# Nanobody design against a putative endonuclease from Paraperlucidibaca

The target is a putative endonuclease from Paraperlucidibaca, possibly one domain of the full protein.

Target sequence: MAVWSVYLLLCHGQRIYTGVSTDVARRVAQHERGTGAKFTRAHTPIALLGTTTCASRGEALRLEHRIKQLSPDAKRALALSWQSGLAPESPSDTPHKHAPPAP

Starting nanobody (VHH), numbered sequentially along the chain: DVQLVESGGGLVQAGGSLRLSCAASGFTFSKYVMYWGRQAPGKGREWVSGINPSGDYTAYASSVKGRFTISRDNAKNTLYLQMNNLKPEDTALYYCVKLPGVRELLSQPRGPFEYWGQGTQVTVSS

This is the structural model for those sequences.
């Protein structure tokens, strides 16, 4: 059973790529090799900011469309509530890497 | 109607501290990611710091890491930015932003999805 996710990828020039995939790690590797998308060939990937799982492919596509309407700063901040691909700010304690989204 | 009102800005000497507040109303504050941005004179907008809905996960721009601390008080509907060891390059208009959640993005037919405050001026003299 495939699990559809939306992901946010930080690219050069402070650009944020929004994509959908059932295997985000594999898709990011494609982007890094230059076989992913025209956007990420033009703006080389730096880091995976985060992922969020969706109930269906349709939900993932709708979410992707809505996220693409956000500013780059908003996209970057939105990933704070998602399953992170980056380590958070060096915390003094034990923060949770995968805080669940609010119900 | 979403309302965000920043306060706590002012003139401060380098090395000093300020605490910014952002009072929020018109939405359930505790459900949303919030962030601080800033805009220096003659420059584009810069992301400063963000915080998740519960307040236990934060992120900072490299230029402010170790000097600034974002926090929130969900009982008072208030977002904070503690700014320590201020530098002249921190001079800017500081603004807070409310972001949509995943459910809000999926359920709302149209924007706006981002809501901005008017900002509070911070000026750091050398």
């Amino acid at each position: 059973m495939a699990v559809w996710s939306v992901y946010l990828l930080l690219c050069h020039g402070q650009r944020i790529y929004t994509g959908v995939s059932t295997d985000v790690a594999r898709r990011v590797a494609q982007h890094e090799r230059g076989t992913g998308a025209k956007f990420t060939r033009a703006h080389t990937p730096i880091a995976l900011l985060g992922t969020t799982t969706c109930a269906s492919r349709g939900e993932a596509l709708r979410l992707e469309h809505r996220i693409k309407q956000l500013s780059p700063d908003a996209k970057r901040a939105l990933a704070l509530s998602w399953q992170s691909g980056l380590a958070p700010e060096s915390p003094s304690d034990t923060p949770h890497k995968h805080a669940p989204p609010a119900p | 109607d979403v309302q965000l009102v920043e306060s706590g800005g002012g003139l401060v000497q380098a090395g000093g501290s300020l605490r910014l507040s952002c009072a929020a109303s018109g939405f359930t504050f505790s459900k949303y990611v919030m962030y601080w941005g800033r805009q220096a004179p003659g420059k584009g907008r810069e992301w400063v710091s963000g915080i998740n809905p519960s307040g236990d996960y934060t992120a900072y721009a490299s230029s402010v890491k170790g000097r600034f601390t974002i926090s929130r008080d969900n009982a008072k509907n208030t977002l904070y930015l503690q700014m320590n060891n201020l530098k002249p390059e921190d001079t800017a208009l500081y603004y807070c932003v409310k972001l949509p959640g995943v459910r809000e993005l999926l359920s709302q037919p149209r924007g706006p999805f981002e809501y901005w405050g008017q900002g509070t001026q911070v000026t750091v003299s050398s």

All structures and binding outcomes described here are computed predictions, and none has been measured.

## CDR1 and CDR3 on the target helices

Trial 1 changes V to I at position 33 in CDR1 and P to I at position 109 in CDR3. The pair is predicted to be neutral. I33 keeps the valine's packing against target A77 and S81 and also reaches L78, while I109 gives up the proline's faint contact with target R66. The pose shifts, with binder L105 exchanging its packing on target R66 for L70, and binder Y57 meeting target Q83. These gains and losses may cancel, and the starting sequence remains the working design, the baseline for the next trial.

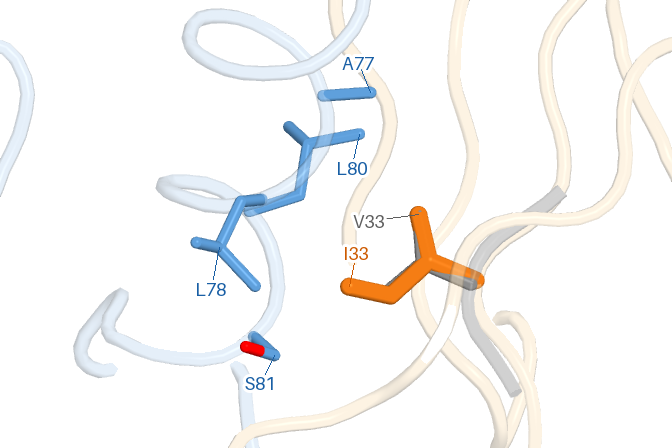
V to I at position 33 near target A77, L78, L80 and S81, with the old side chain in gray, the new one in orange and target residues in blue. These views use one predicted model apiece and draw its polar contacts as dashes; a bond that most other predictions lack is treated as absent in the text.

Trial 2 changes L to Y at position 106 in CDR3 and comes out behind in the prediction. The leucine lies against target E59, R62 and L63, where it can cover both a hydrophobic side chain and the aliphatic stems of charged ones. With tyrosine, no reliable pose emerges. The ring may be too long or rigid for this spot, although there is no dependable structure to confirm that. L106 stays.

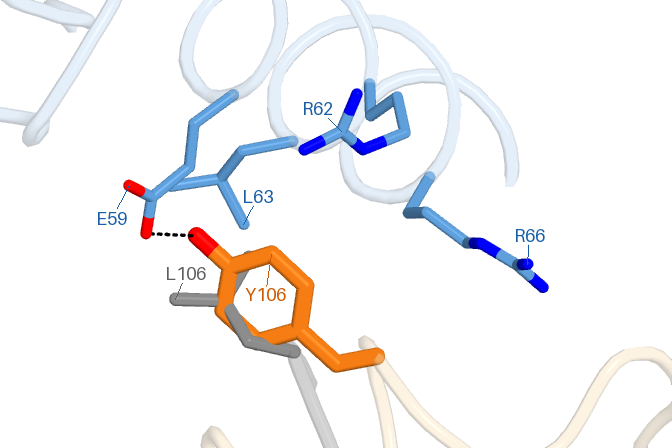
L to Y at position 106, with target E59, R62, L63 and R66.

Trial 3 combines D to N at position 56 in CDR2 with L to V at position 99 in CDR3. The result is far superior by the score. D56 only grazes P95 and H96 in the target's tail, and the uncharged N56 has no stable partner. L99 rests on target A74, A77 and L78, whereas V99 packs against L78 alone, and binder framework residue W47 now reaches A77. A shorter side chain may let the nanobody settle against this alanine-rich helix, but the contacts do not fully explain so large a gain, and removing the charge at 56 could also matter. Both mutations enter the working design.

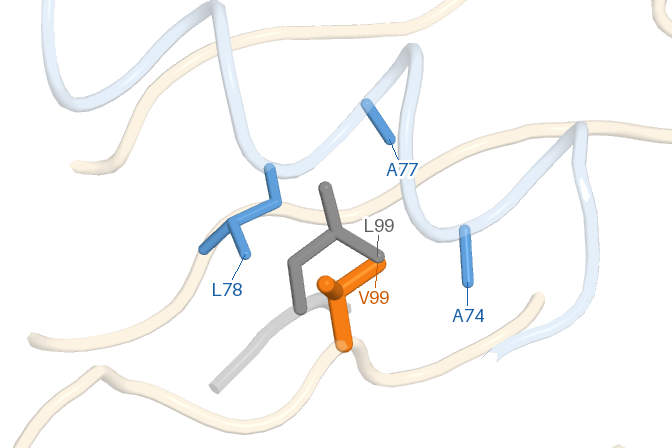
L to V at position 99, with target A74, A77 and L78.

In trial 4, L to G at position 106 is predicted to be strongly deleterious. Glycine retains none of the packing on target E59, R62 and L63. The pose moves, and a new contact between binder Y57 and target P88 does not make up the loss. Removing the side chain probably leaves this patch uncovered and loosens the loop, so the working design keeps its leucine.

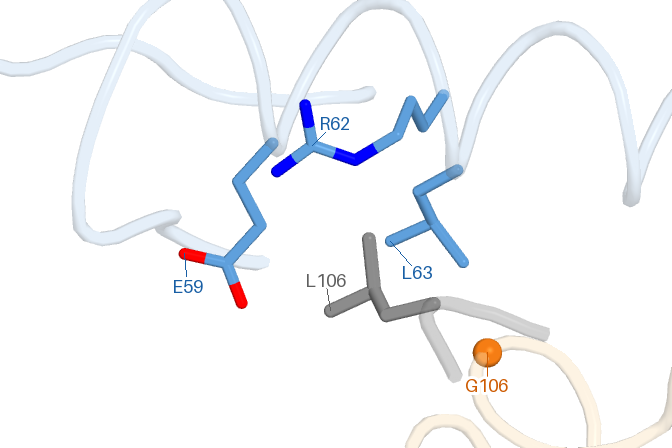
L to G at position 106, with target E59, R62 and L63.

## The two flanks of the binding site

Trial 5 makes the mutations Y to I at position 35 in CDR1 and Y to L at position 57 in CDR2. Together they are inferior by the score. Y35 spans target D73, A74 and A77, but isoleucine reaches only D73. Y57 packs against target Q83, while leucine just brushes L80 and Q83. Binder V33 picks up target L80, and binder L106 loses target R62. Both smaller side chains cover less of the target, so either could be responsible, and neither is kept.

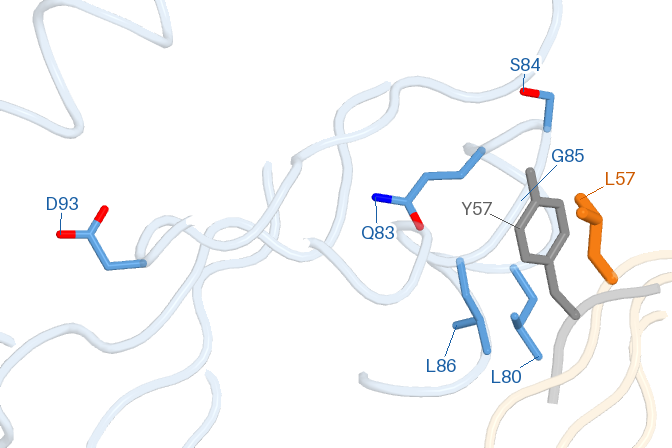
Y to L at position 57, with target L80, Q83, S84, G85, L86 and D93.

Trial 6 pairs P to N at position 53 in CDR2 with L to W at position 105 in CDR3, and comes out far behind in the prediction. In the working design, P53 makes only marginal contact with target S81. L105 is much more engaged, packing on target L63, R66 and L70 and hydrogen bonding to R66 through its backbone. The variant has no trustworthy pose. Crowding by the bulky tryptophan is a plausible cause, though this trial cannot separate the mutations. Both are dropped.

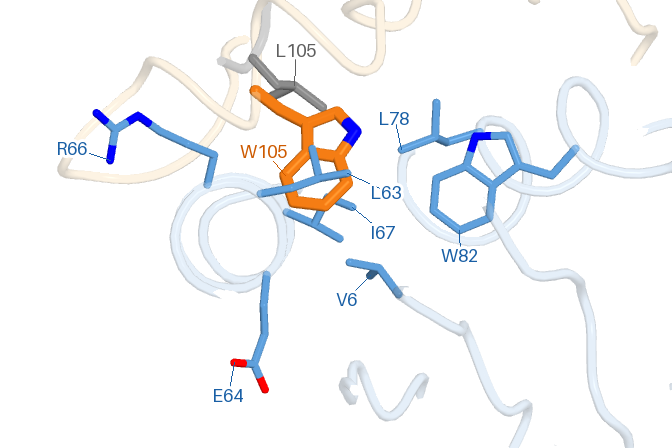
L to W at position 105, with the variant laid onto the earlier design's pose near target L63, E64, R66, I67, L78 and W82.

Trial 7 changes L to N at position 106, which is predicted to be deleterious. Asparagine makes a backbone hydrogen bond to target R66 but loses the packing on E59, R62 and L63. It is close to leucine in size, so filling space appears insufficient. Taken with tyrosine and glycine, this suggests a need for a medium-sized, nonpolar side chain, and L106 is retained.

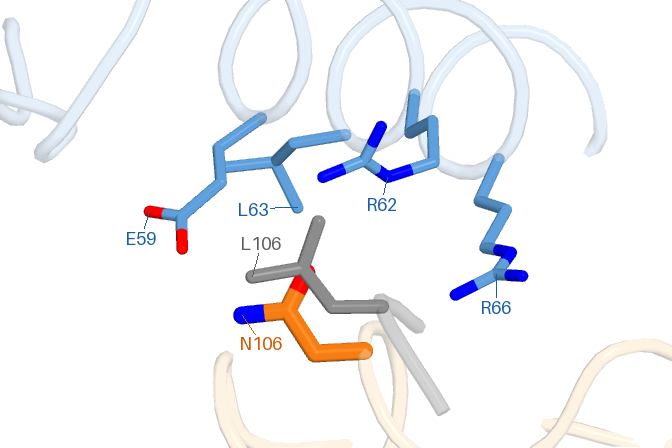
L to N at position 106, with target E59, R62, L63 and R66.

## CDR2 at the rim

Trial 8 tests P to N at position 53 alone and comes out level in the prediction. Asparagine skims target S81 much as proline does, as might be expected at a loosely packed edge. This points to tryptophan at 105 as the likely source of the loss in trial 6. The working design is unchanged.

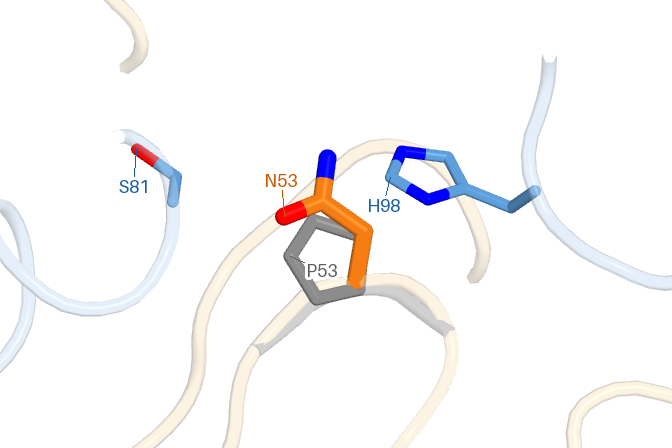
P to N at position 53, with the old binder laid onto the new pose near target S81 and H98.

Trial 9 brings together P to Q at position 53 and P to Y at position 109, and is about equal by the score. The longer Q53 packs properly against target S81, while Y109 stays as peripheral to target R66 as the proline. The pose shifts, and the backbone hydrogen bond to R66 passes from binder Q108 to S107. The arginine seems able to use different backbone partners along this loop. Neither mutation is adopted.

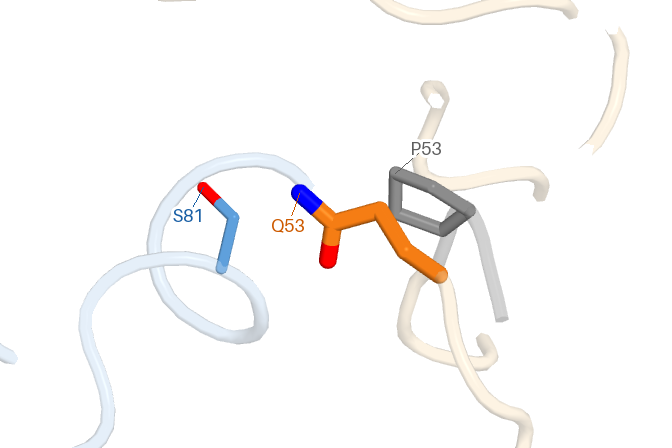
P to Q at position 53, with target S81.

In trial 10, T to V at position 58 in CDR2 is predicted to be neutral. Threonine lightly touches target L80. Valine, which has a methyl in place of the hydroxyl, packs on target H98 in a shifted pose. That histidine lies in the probably flexible C-terminal tail, where a contact may be worth little. T58 stays.

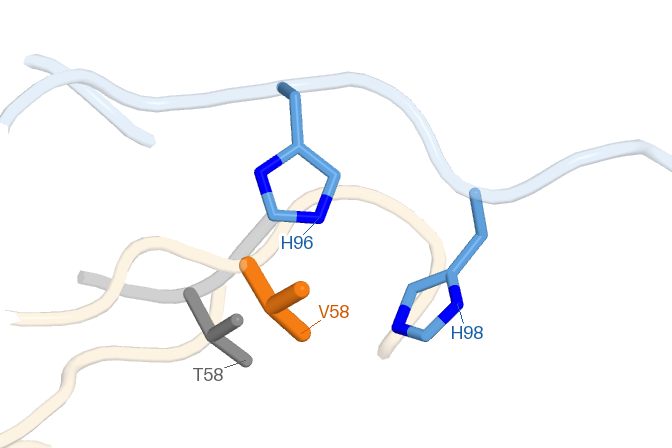
T to V at position 58, with target H96 and H98.

## Around target L70, L78 and L80

Trial 11 changes F to G at position 113 in CDR3 and comes out ahead in the prediction. The phenylalanine packs on target Q69 and L70, whereas glycine hardly reaches L70. The only contact gained is a distant one, between binder Y57 and target P88, so the contacts offer little explanation. Losing the ring may relieve crowding or allow CDR3 a more suitable backbone shape. G113 joins the working design.

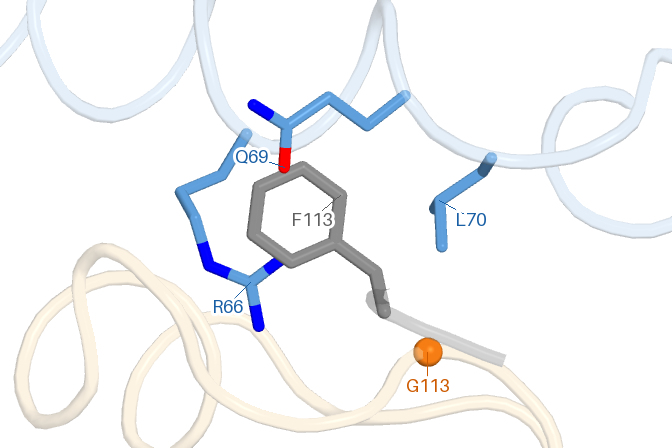
F to G at position 113, with target R66, Q69 and L70.

Trial 12 combines Y to N at position 57 with P to A at position 100 in CDR3, and the pair is predicted to be beneficial. Y57 lies on target Q83, L86 and P88, while N57 instead hydrogen bonds to the backbone of target L80. P100 packs on target L70, while A100 only grazes L78. In the shifted pose, binder V33 gains target L78 and the backbone of binder P109 bonds to target R66. A polar anchor near the helix end and a less constrained CDR3 are both plausible contributors. Both mutations are carried forward.

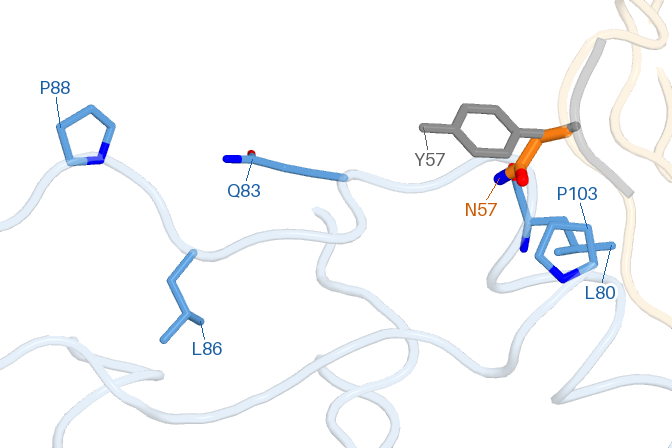
Y to N at position 57, with target L80, Q83, L86, P88 and P103.

Trial 13 changes V back to L at position 99, along with Q to L at position 108 in CDR3. The variant is inferior by the score. L99 adds target A77 to the valine's contacts with A74 and L78, and L108 preserves the backbone bond to target R66. Binder L105 gains target L70, but binder V33 loses target L78 and binder R103 loses its salt bridge to target E59. As in trial 3, the valine-containing design is favored, perhaps because leucine disturbs neighboring contacts, though neither trial isolates position 99. V99 and Q108 remain.

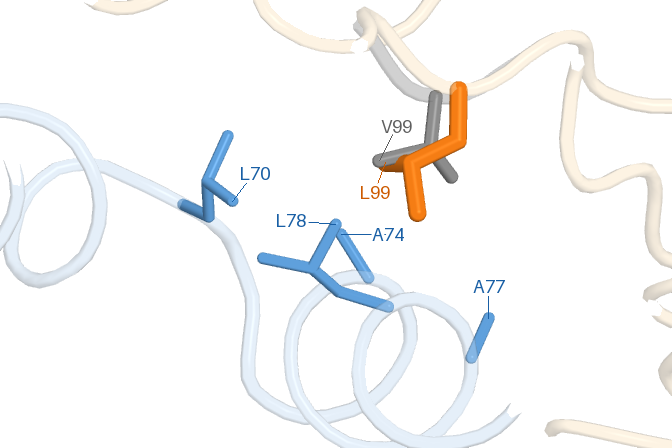
V to L at position 99, with target L70, A74, A77 and L78.

## Contacts with target R66 and L80

In trial 14, G to S at position 111 in CDR3 comes out even in the prediction. Serine keeps the glycine's backbone hydrogen bond to target R66 and adds one through its side chain, but the bond from binder P109 disappears. The arginine appears simply to trade partners, and G111 stays.

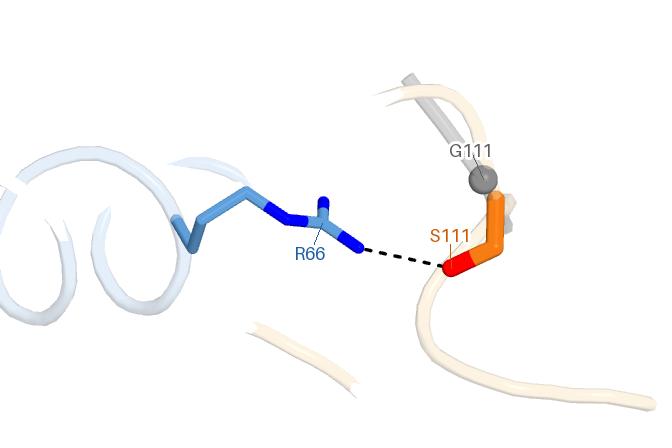
G to S at position 111, with target R66.

Trial 15, G to N at position 50 in CDR2, is predicted to be deleterious. Glycine makes little contact with target L80, and asparagine packs on both A77 and L80. However, binder V33 loses target L78, binder W47 loses target A77, and binder N57 loses its bond to the L80 backbone. The added side chain seems to act as a wedge, holding its neighbors off the helix. The working design keeps G50.

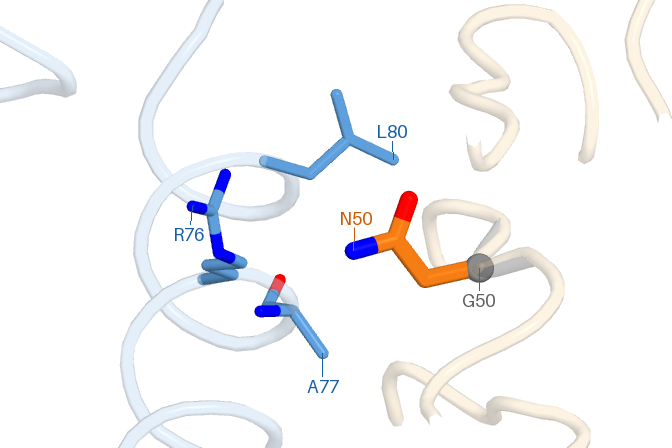
G to N at position 50, with the old binder laid onto the new pose near target R76, A77 and L80.

Trial 16 changes N to R at position 57 and is comparable by the score. Arginine maintains the hydrogen bond to the backbone of target L80, adds one to the backbone of W82, and packs on L80. Both residues can donate hydrogen bonds to backbone carbonyls, and the cost of ordering a long side chain may offset arginine's extra contacts. N57 is retained.

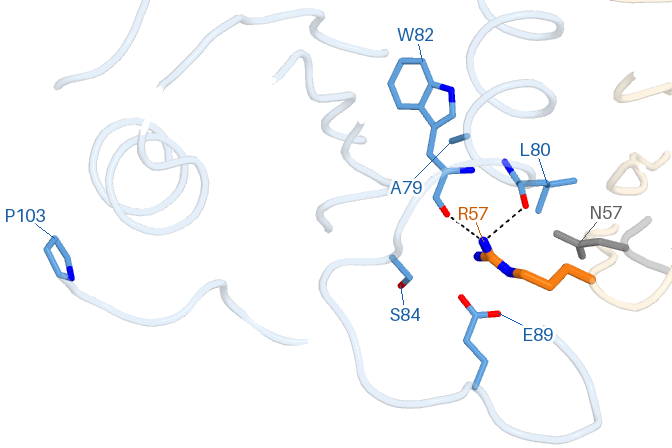
N to R at position 57, with target A79, L80, W82, S84, E89 and P103.

Trial 17 pairs I to A at position 51 in CDR2 with P to E at position 109, and is predicted to be neutral. Position 51 remains barely in contact with target L80. E109 loses the proline's backbone bond to target R66 and only brushes H65, R66 and Q69, forming no salt bridge despite its charge. Binder L105 gains packing on target L70, which may compensate. Neither mutation is kept.

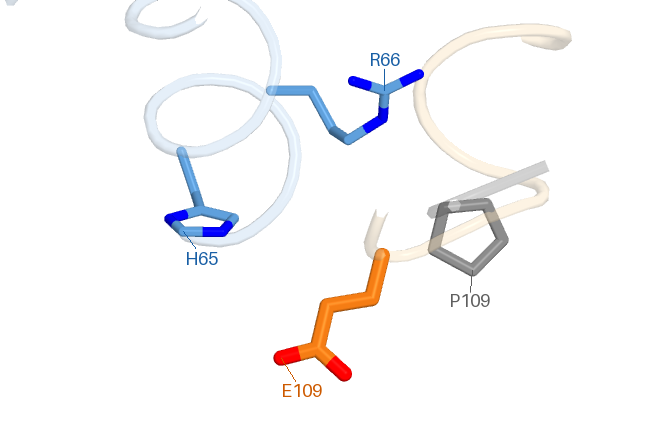
P to E at position 109, with target H65 and R66.

## What the target asks of a binder

The best design is the one reached in trial 12. It carries D to N at position 56, Y to N at 57, L to V at 99, P to A at 100 and F to G at 113. It comes out far ahead of the start in the prediction, and its interface is modelled with confidence.

Final sequence: DVQLVESGGGLVQAGGSLRLSCAASGFTFSKYVMYWGRQAPGKGREWVSGINPSGNNTAYASSVKGRFTISRDNAKNTLYLQMNNLKPEDTALYYCVKVAGVRELLSQPRGPGEYWGQGTQVTVSS

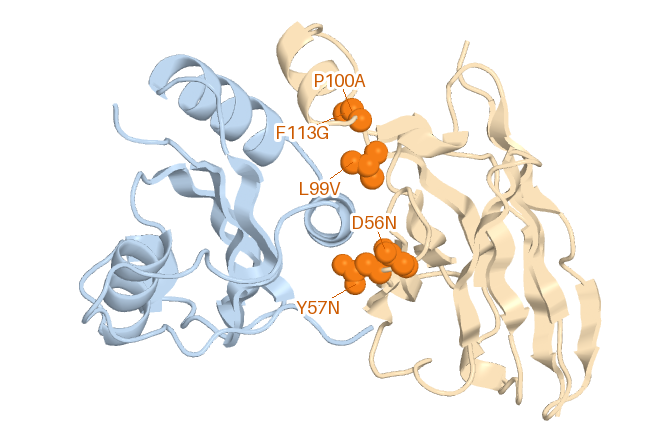
The whole final complex, with the target in pale blue, the binder in pale orange and the side chains that differ from the start as orange spheres.

On the target helix bearing E59, R62, L63 and R66, the predictions favor medium-sized aliphatic side chains from CDR3. Binder L106 has the clearest support, since tyrosine, glycine and asparagine all fare worse. L105 also appears important, and tryptophan there is best avoided. Target R66 is held by the backbone of binder positions 105, 108, 109 and 111, and offering it a serine or glutamate brings no predicted gain. Binder V102 packs on target L63 and W82, R103 pairs with E59, and E114 hydrogen bonds to S71, although none of these binder positions is varied in the trials.

Along target D73 to S81, the predictions favor a close fit. Binder Y35 and W47 provide aromatic cover, V33 and V99 supply compact hydrophobic packing, and G50 leaves room for the helix. Position 57 suits a hydrogen bond donor that reaches the L80 backbone, either asparagine or arginine. The support for N56, V99, A100 and Y35, and for N57 over tyrosine, comes from paired mutations, whereas G113 is favored on its own.

Binder positions 51, 53, 58 and 109 tolerate the substitutions tried without improving. Overall, the predictions favor keeping the leucines at 105 and 106, keeping positions 50 and 113 small, and avoiding added bulk that gains a contact at the expense of its neighbors.